# Nanobody mutations at the interface with TusA

The target is the sulfurtransferase TusA from Burkholderiales.

Target sequence: MTEVHFDQVVEAQNLLCPLPILKAKKALSTMESGQVLKVLTTDPKAMGDFQAFCAQSKNQLLAQRDSGATTEHYIQRR

Starting nanobody, numbered sequentially along the chain: EVQLLESGGGEVQPGGSLRLSCAASGFTFSDYSISWYRQAPGKQREWVSVIGRRGGTYYAESVKGRFTISRDNAKNTLYLQMSSLRAEDTAVYYCARALAPDLILANPGYGYWGQGTLVTVKP

The predicted pose of the binder on its target:
């Protein structure tokens, strides 16, 4: 398993749109520019939602990972 | 050396169809997730679709129901079937491979990119 650096983690499994985005926004607001947030989700919409969120908010989506039932999103705070 | 080469772009009328291909070499194609991105003139590069190494597919909302991503692992080739094309689909389309087999998406700093193929939907 390839290791991707992260500074904080948000557990958003079993949450549906828009809750994973809202939790990620809250966590990012407490982080320093350049720090990386790892978000765990199970909602199938989260893959595209985080793509759109990062494009709009200027936070950089570094990677996403499908771990079976869970999808991981790595977001670098702007 | 990882290489990705897009082809199949061209001019098309609104409502038309095109099929893009991405020929891959220099890595074990079947082990990686592969994505399509696009960039319209003056716009940010935007994610279009991804297909995982096990065949799972994901699409941007703007293309759902119109675009179909697929892969042929025997031919080391990624495809994007585009239908019901609109003017806003005009862009350079890129295929991209993630840095590692267990990652499903890439960005400029985290992946390998092709040179792109231009799709123009004429007004």
């Amino acid at each position: 398993m390839t290791e991707v650096h992260f500074d904080q983690v948000v557990e958003a499994q079993n949450l549906l749109c828009p809750l994973p985005i809202l939790k990620a926004k809250k966590a990012l607001s407490t982080m320093e520019s350049g720090q990386v947030l790892k978000v765990l989700t199970t909602d199938p919409k989260a893959m595209g939602d985080f793509q759109a969120f990062c494009a709009q908010s200027k936070n950089q989506l570094l990677a996403q990972r499908d771990s079976g039932a869970t999808t991981e999103h790595y977001i670098q705070r702007r | 050396e990882v290489q990705l080469l897009e082809s199949g772009g061209g001019e098309v009328q609104p409502g038309g169809s095109l099929r893009l291909s991405c020929a891959a070499s220099g890595f074990t194609f079947s082990d990686y997730s592969i994505s399509w991105y696009r960039q319209a003139p003056g716009k940010q590069r935007e994610w279009v679709s991804v297909i995982g190494r096990r065949g799972g597919t994901y699409y941007a909302e703007s293309v759902k129901g119109r675009f179909t991503i697929s892969r042929d692992n025997a031919k080391n080739t990624l495809y994007l079937q585009m239908s019901s094309l609109r003017a806003e689909d005009t862009a350079v389309y890129y295929c991209a491979r993630a840095l590692a087999p267990d990652l499903i998406l890439a960005n400029p700093g985290y992946g390998y990119w092709g040179q792109g193929t231009l799709v123009t939907v004429k007004p």

All structures and outcomes described here are computed predictions, and none has been measured experimentally.

## CDR2 and position 110

The first trial, G52T in the binder's CDR2, leaves predicted affinity about the same. Neither glycine nor threonine makes a lasting contact with TusA. Elsewhere, binder L103 trades its packing against target A63 for target T2, and binder L105 loses contact with target Q51. The starting design remains the best design so far.

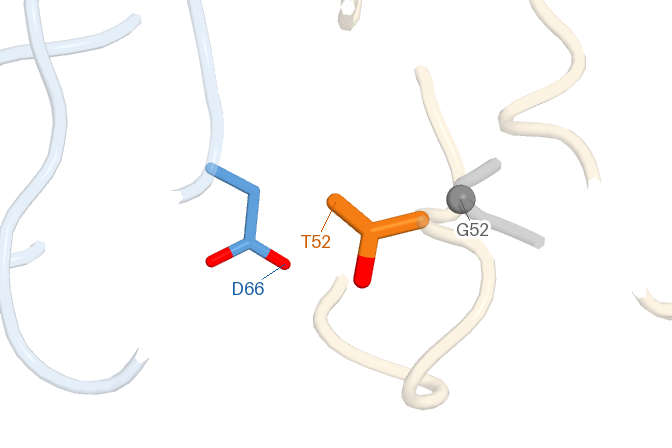
G52T near target D66, with the old side chain in gray, the new one in orange and target residues in blue. These views use one predicted model apiece and draw its polar contacts as dashes; only those that persist from model to model count as bonds in the text.

Y110F, in the binder's CDR3, also makes no appreciable difference to predicted affinity. Phenylalanine rests against target L62 as tyrosine does, which suggests that the hydroxyl group contributes little here. The mutation is not carried forward.

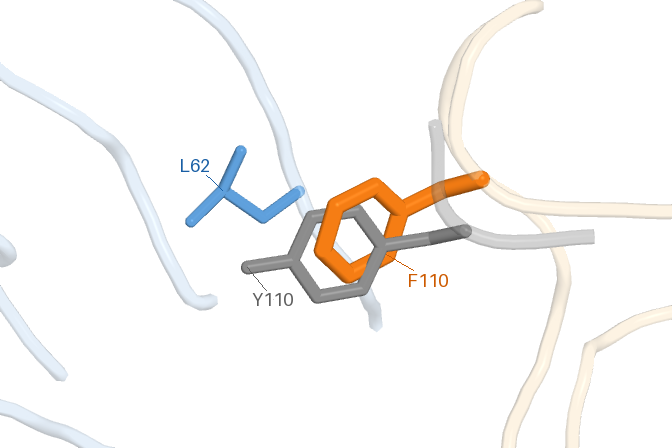
Y110F beside target L62.

With Y58H in CDR2, the binder is predicted to bind about as tightly as before. Histidine preserves the ring packing against target M47 but gives up tyrosine's hydrogen bond to target D66. That bond appears dispensable in this design, although the exchange brings no benefit and Y58 stays.

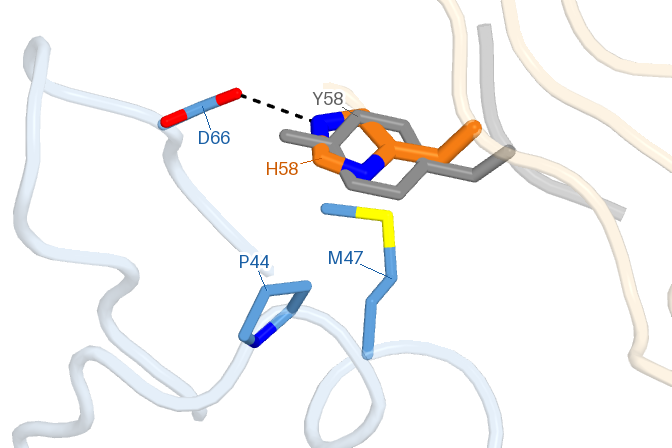
Y58H with target P44, M47 and D66.

## The middle of CDR3

L105Y lowers the binder's predicted affinity and is set aside. The leucine lies between a target helix and a target strand, touching M47 and Q51 on the former and Q64 on the latter. The tyrosine variant cannot be placed reliably on TusA, so its contacts are unknown; a longer, more rigid side chain may fit this space poorly.

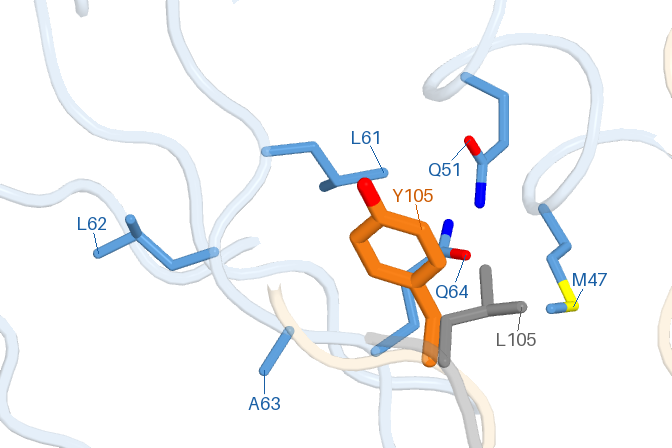
L105Y among target M47, Q51 and L61 to Q64.

The A106G binder is predicted to bind more tightly and becomes the best design so far. Alanine has no persistent target contact, whereas glycine grazes target Q51, L61, L62 and A63. The backbone of binder L105 gains a hydrogen bond to target Q51, and binder N107 pairs its backbone with that of target L61, although binder D102 and I104 lose some packing. Removing the methyl group plausibly lets the loop settle closer to the strand.

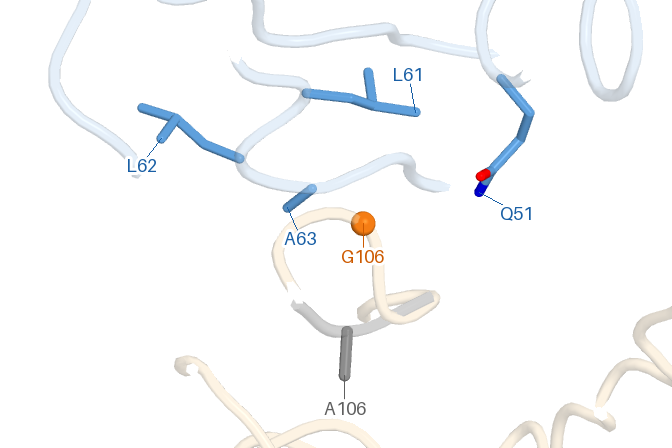
A106G with target Q51, L61, L62 and A63.

Predicted affinity is far lower with L103E, and the binder keeps its leucine. That side chain nestles among target T2, V4, A63 and R65, while the glutamate variant has no dependable bound arrangement. Although the arginine offers an opposite charge, the likely cost is placing a carboxylate against surfaces better suited to a hydrocarbon.

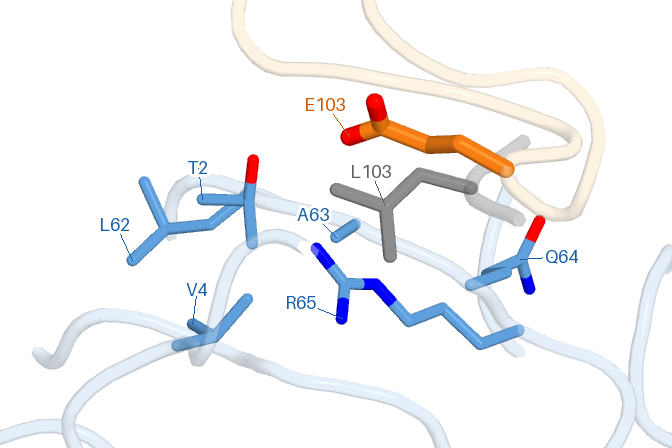
L103E with target T2, V4 and L62 to R65.

## CDR2 and the flanks of CDR3

G56S, in the binder's CDR2, raises predicted affinity. Glycine makes no stable contact here, but the serine donates a hydrogen bond to target D66. A small hydroxyl-bearing side chain is a natural partner for an aspartate in a loop, and the new bond probably explains the gain. G56S joins A106G in the best design so far.

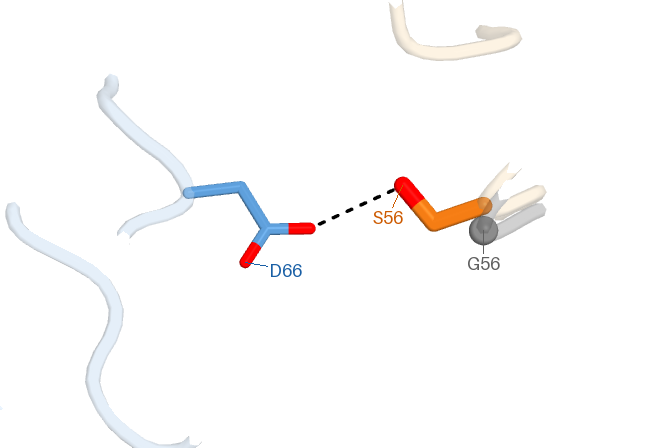
G56S beside target D66.

Y58H is tried again on this updated binder, which is then predicted to bind more weakly. Tyrosine now both packs against target D66 and hydrogen-bonds to it, while histidine keeps only the contact with target M47. Since the same mutation is neutral in the starting design, the value of reaching D66 seems to depend on the surrounding residues. Y58 is retained.

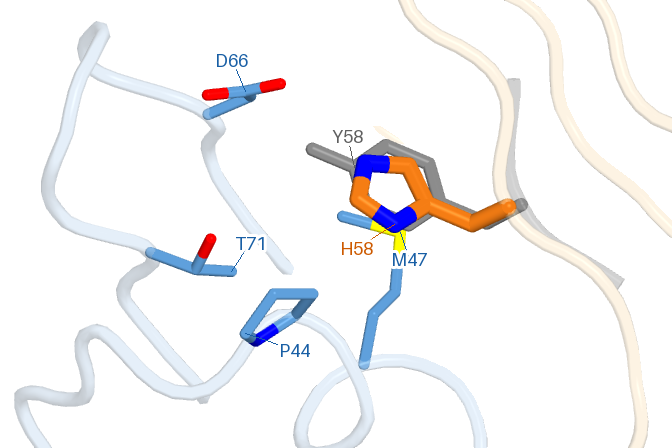
Y58H with target P44, M47, D66 and T71.

Y110P gives a binder with much lower predicted affinity and is discarded. The tyrosine's contact with target L62 disappears, as do the hydrogen bonds from binder S56 to target D66 and from binder L105 to target Q51. Binder I104 shifts its packing from target Q64 to R65 and D66, and L105 gains a backbone bond to Q64. Such widespread changes suggest that proline, which restricts the backbone, reshapes CDR3.

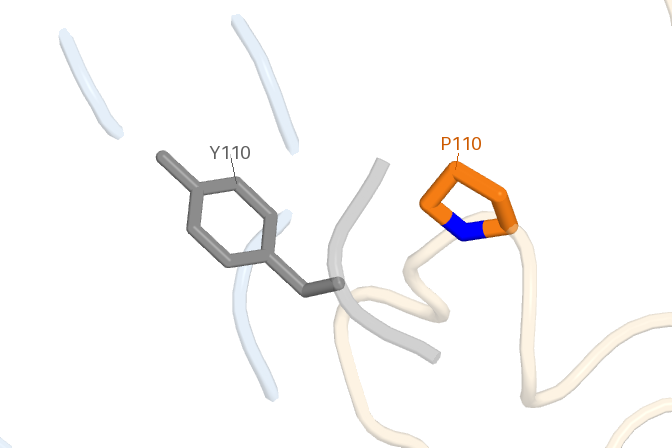
Y110P with the old binder laid onto the new pose and no target residue close enough to draw.

The D102E binder is predicted to bind far more weakly, so aspartate stays. D102 touches target M1 and T2, hydrogen-bonds to both the backbone and side chain of T2, and forms a salt bridge with target R65. No trustworthy complex emerges for glutamate. Because the charge is unchanged, the extra methylene presumably puts the carboxylate out of position for this network.

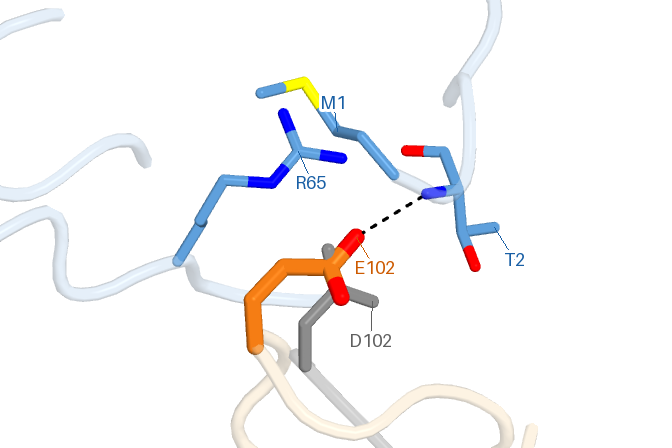
D102E with target M1, T2 and R65.

G52T, repeated in the binder carrying A106G and G56S, gives higher predicted affinity. Threonine now packs against target D66, where glycine offers no lasting contact. Binder S56 loses its hydrogen bond to that aspartate, while binder P108 gains packing against target Q60. The contrast with the first trial suggests that the intervening mutations bring position 52 within useful reach of D66. The best design so far now includes G52T.

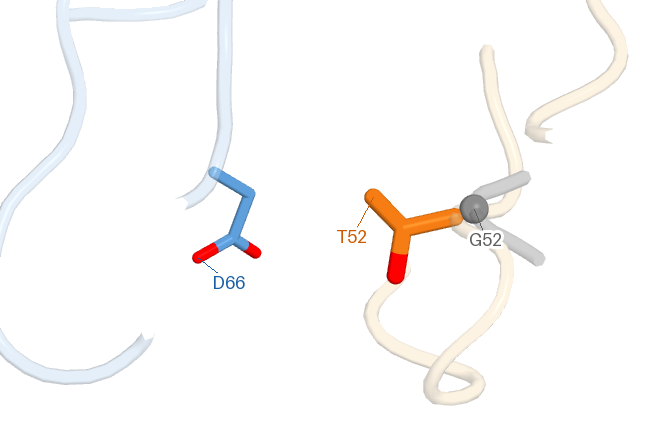
G52T beside target D66.

Enlarging the same binder residue with T52Y sharply lowers predicted affinity. Threonine fits against target D66, but the tyrosine variant has no well-defined position on TusA. A site that accepts glycine or threonine may simply lack room for an aromatic ring, and T52 is kept.

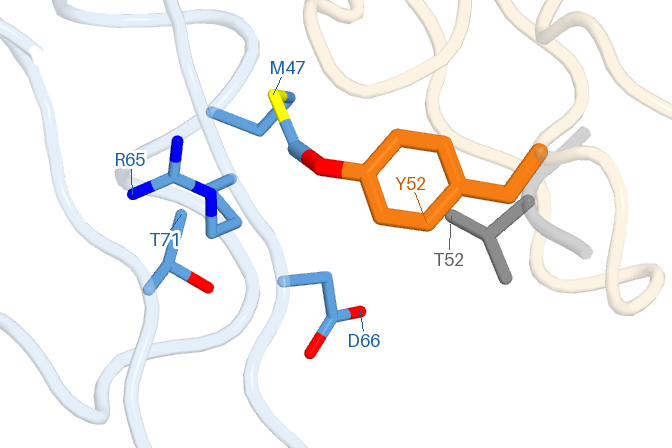
T52Y with target M47, R65, D66 and T71.

With Y110E, the binder is predicted to bind much more weakly, and tyrosine is retained. Neither residue consistently touches the target in this background, so direct contacts do not explain the result. Farther away, binder Y58 loses its hydrogen bond to target D66 and binder D102 its packing against target T2. Given that phenylalanine is tolerated and proline is not, an aromatic ring here may support the shape of CDR3.

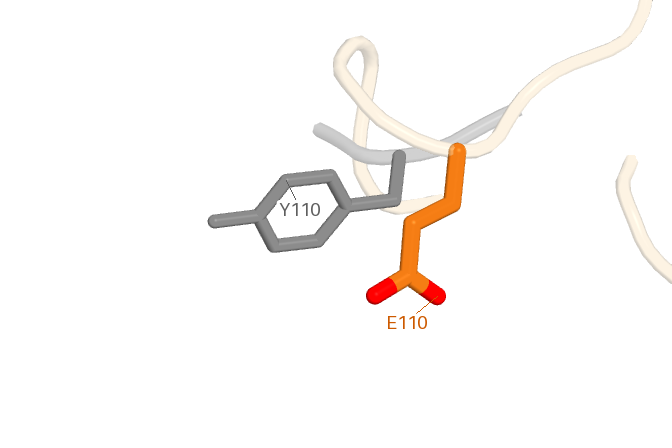
Y110E, with no target residue near enough to be shown.

## CDR3 along the target strand and N-terminus

Predicted affinity falls steeply with binder mutation I104Y, which is not adopted. Like isoleucine, tyrosine lies against target M47 and Q64 and pairs its backbone with Q64; it also adds packing and a hydrogen bond to target D66. However, binder R54 loses its bond to the D66 backbone, and binder L103 its contact with target T2. The ring may disturb its neighbours, though the contacts alone do not account for so large a loss.

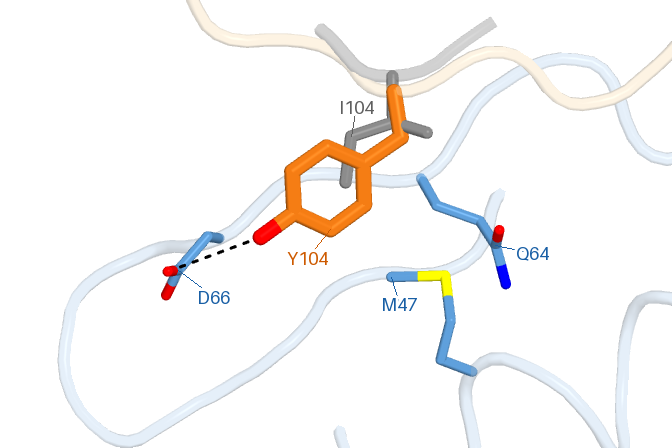
I104Y with target M47, Q64 and D66.

D102L leaves the binder with far lower predicted affinity and is rejected. Leucine branches like aspartate, but its side chain can supply neither the hydrogen bonds to target T2 nor the salt bridge to target R65, and the variant's placement is uncertain. Together with D102E, this implies that both charge and reach matter here.

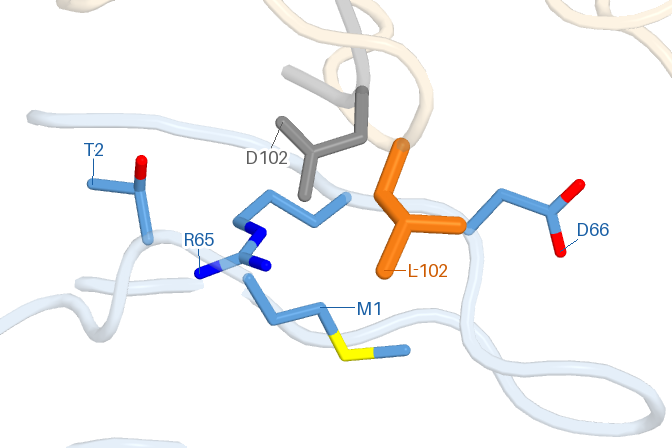
D102L with target M1, T2, R65 and D66.

The P108G binder is predicted to bind far more tightly, and the mutation is kept. Proline packs against target Q60 and hydrogen-bonds to it through the backbone; glycine instead pairs with the backbone of target L61. Binder G106 also gains a backbone bond to target L62, while binder R54 loses its bond to target D66. Glycine has the amide hydrogen and flexibility that proline lacks, which probably lets CDR3 align along the strand.

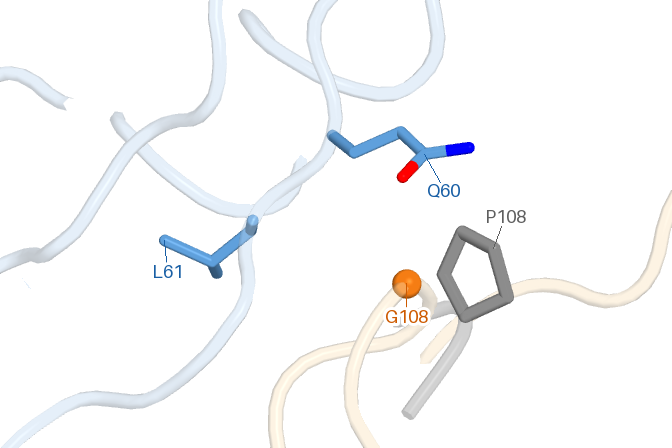
P108G beside target Q60 and L61.

## The interface as a whole

The best design overall carries G52T, G56S, A106G and P108G. It is predicted to bind far more tightly than the starting nanobody, and its interface is modelled with confidence.

Final sequence: EVQLLESGGGEVQPGGSLRLSCAASGFTFSDYSISWYRQAPGKQREWVSVITRRGSTYYAESVKGRFTISRDNAKNTLYLQMSSLRAEDTAVYYCARALAPDLILGNGGYGYWGQGTLVTVKP

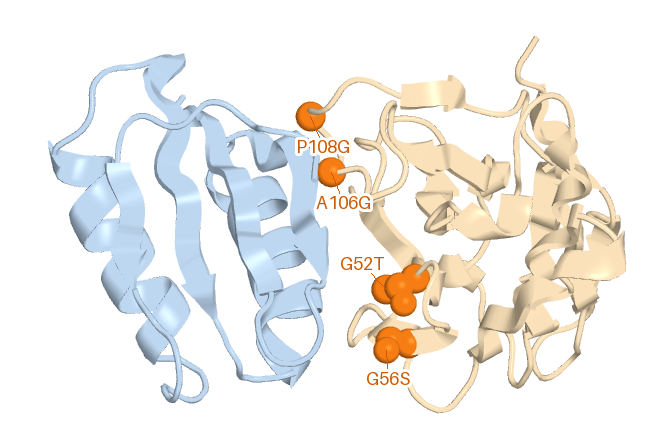
The final complex, with TusA in pale blue, the binder in pale orange and side chains that differ from the start as orange spheres.

The predictions favor a CDR3 that pairs its backbone with the target strand: binder I104 with target Q64, G106 with L62, and N107 and G108 with L61. Glycine is preferred at 106 and 108, apparently because it permits this pairing. Alongside, they favor aspartate at binder position 102 for target T2 and R65, leucine at 103 against target V4 and A63, and isoleucine at 104 against target M47.

In CDR2, the favored residues gather around target D66: small, hydroxyl-bearing side chains at 52 and 56, and a tyrosine at 58 that also lies against target M47. The advantages of binder T52 and Y58 depend on the rest of the design. Position 110 appears to need an aromatic ring, even without lasting target contact.

The predictions argue against tyrosine at binder positions 52, 104 and 105, glutamate at 103 or 110, proline at 108 or 110, and lengthening or neutralizing the side chain at 102.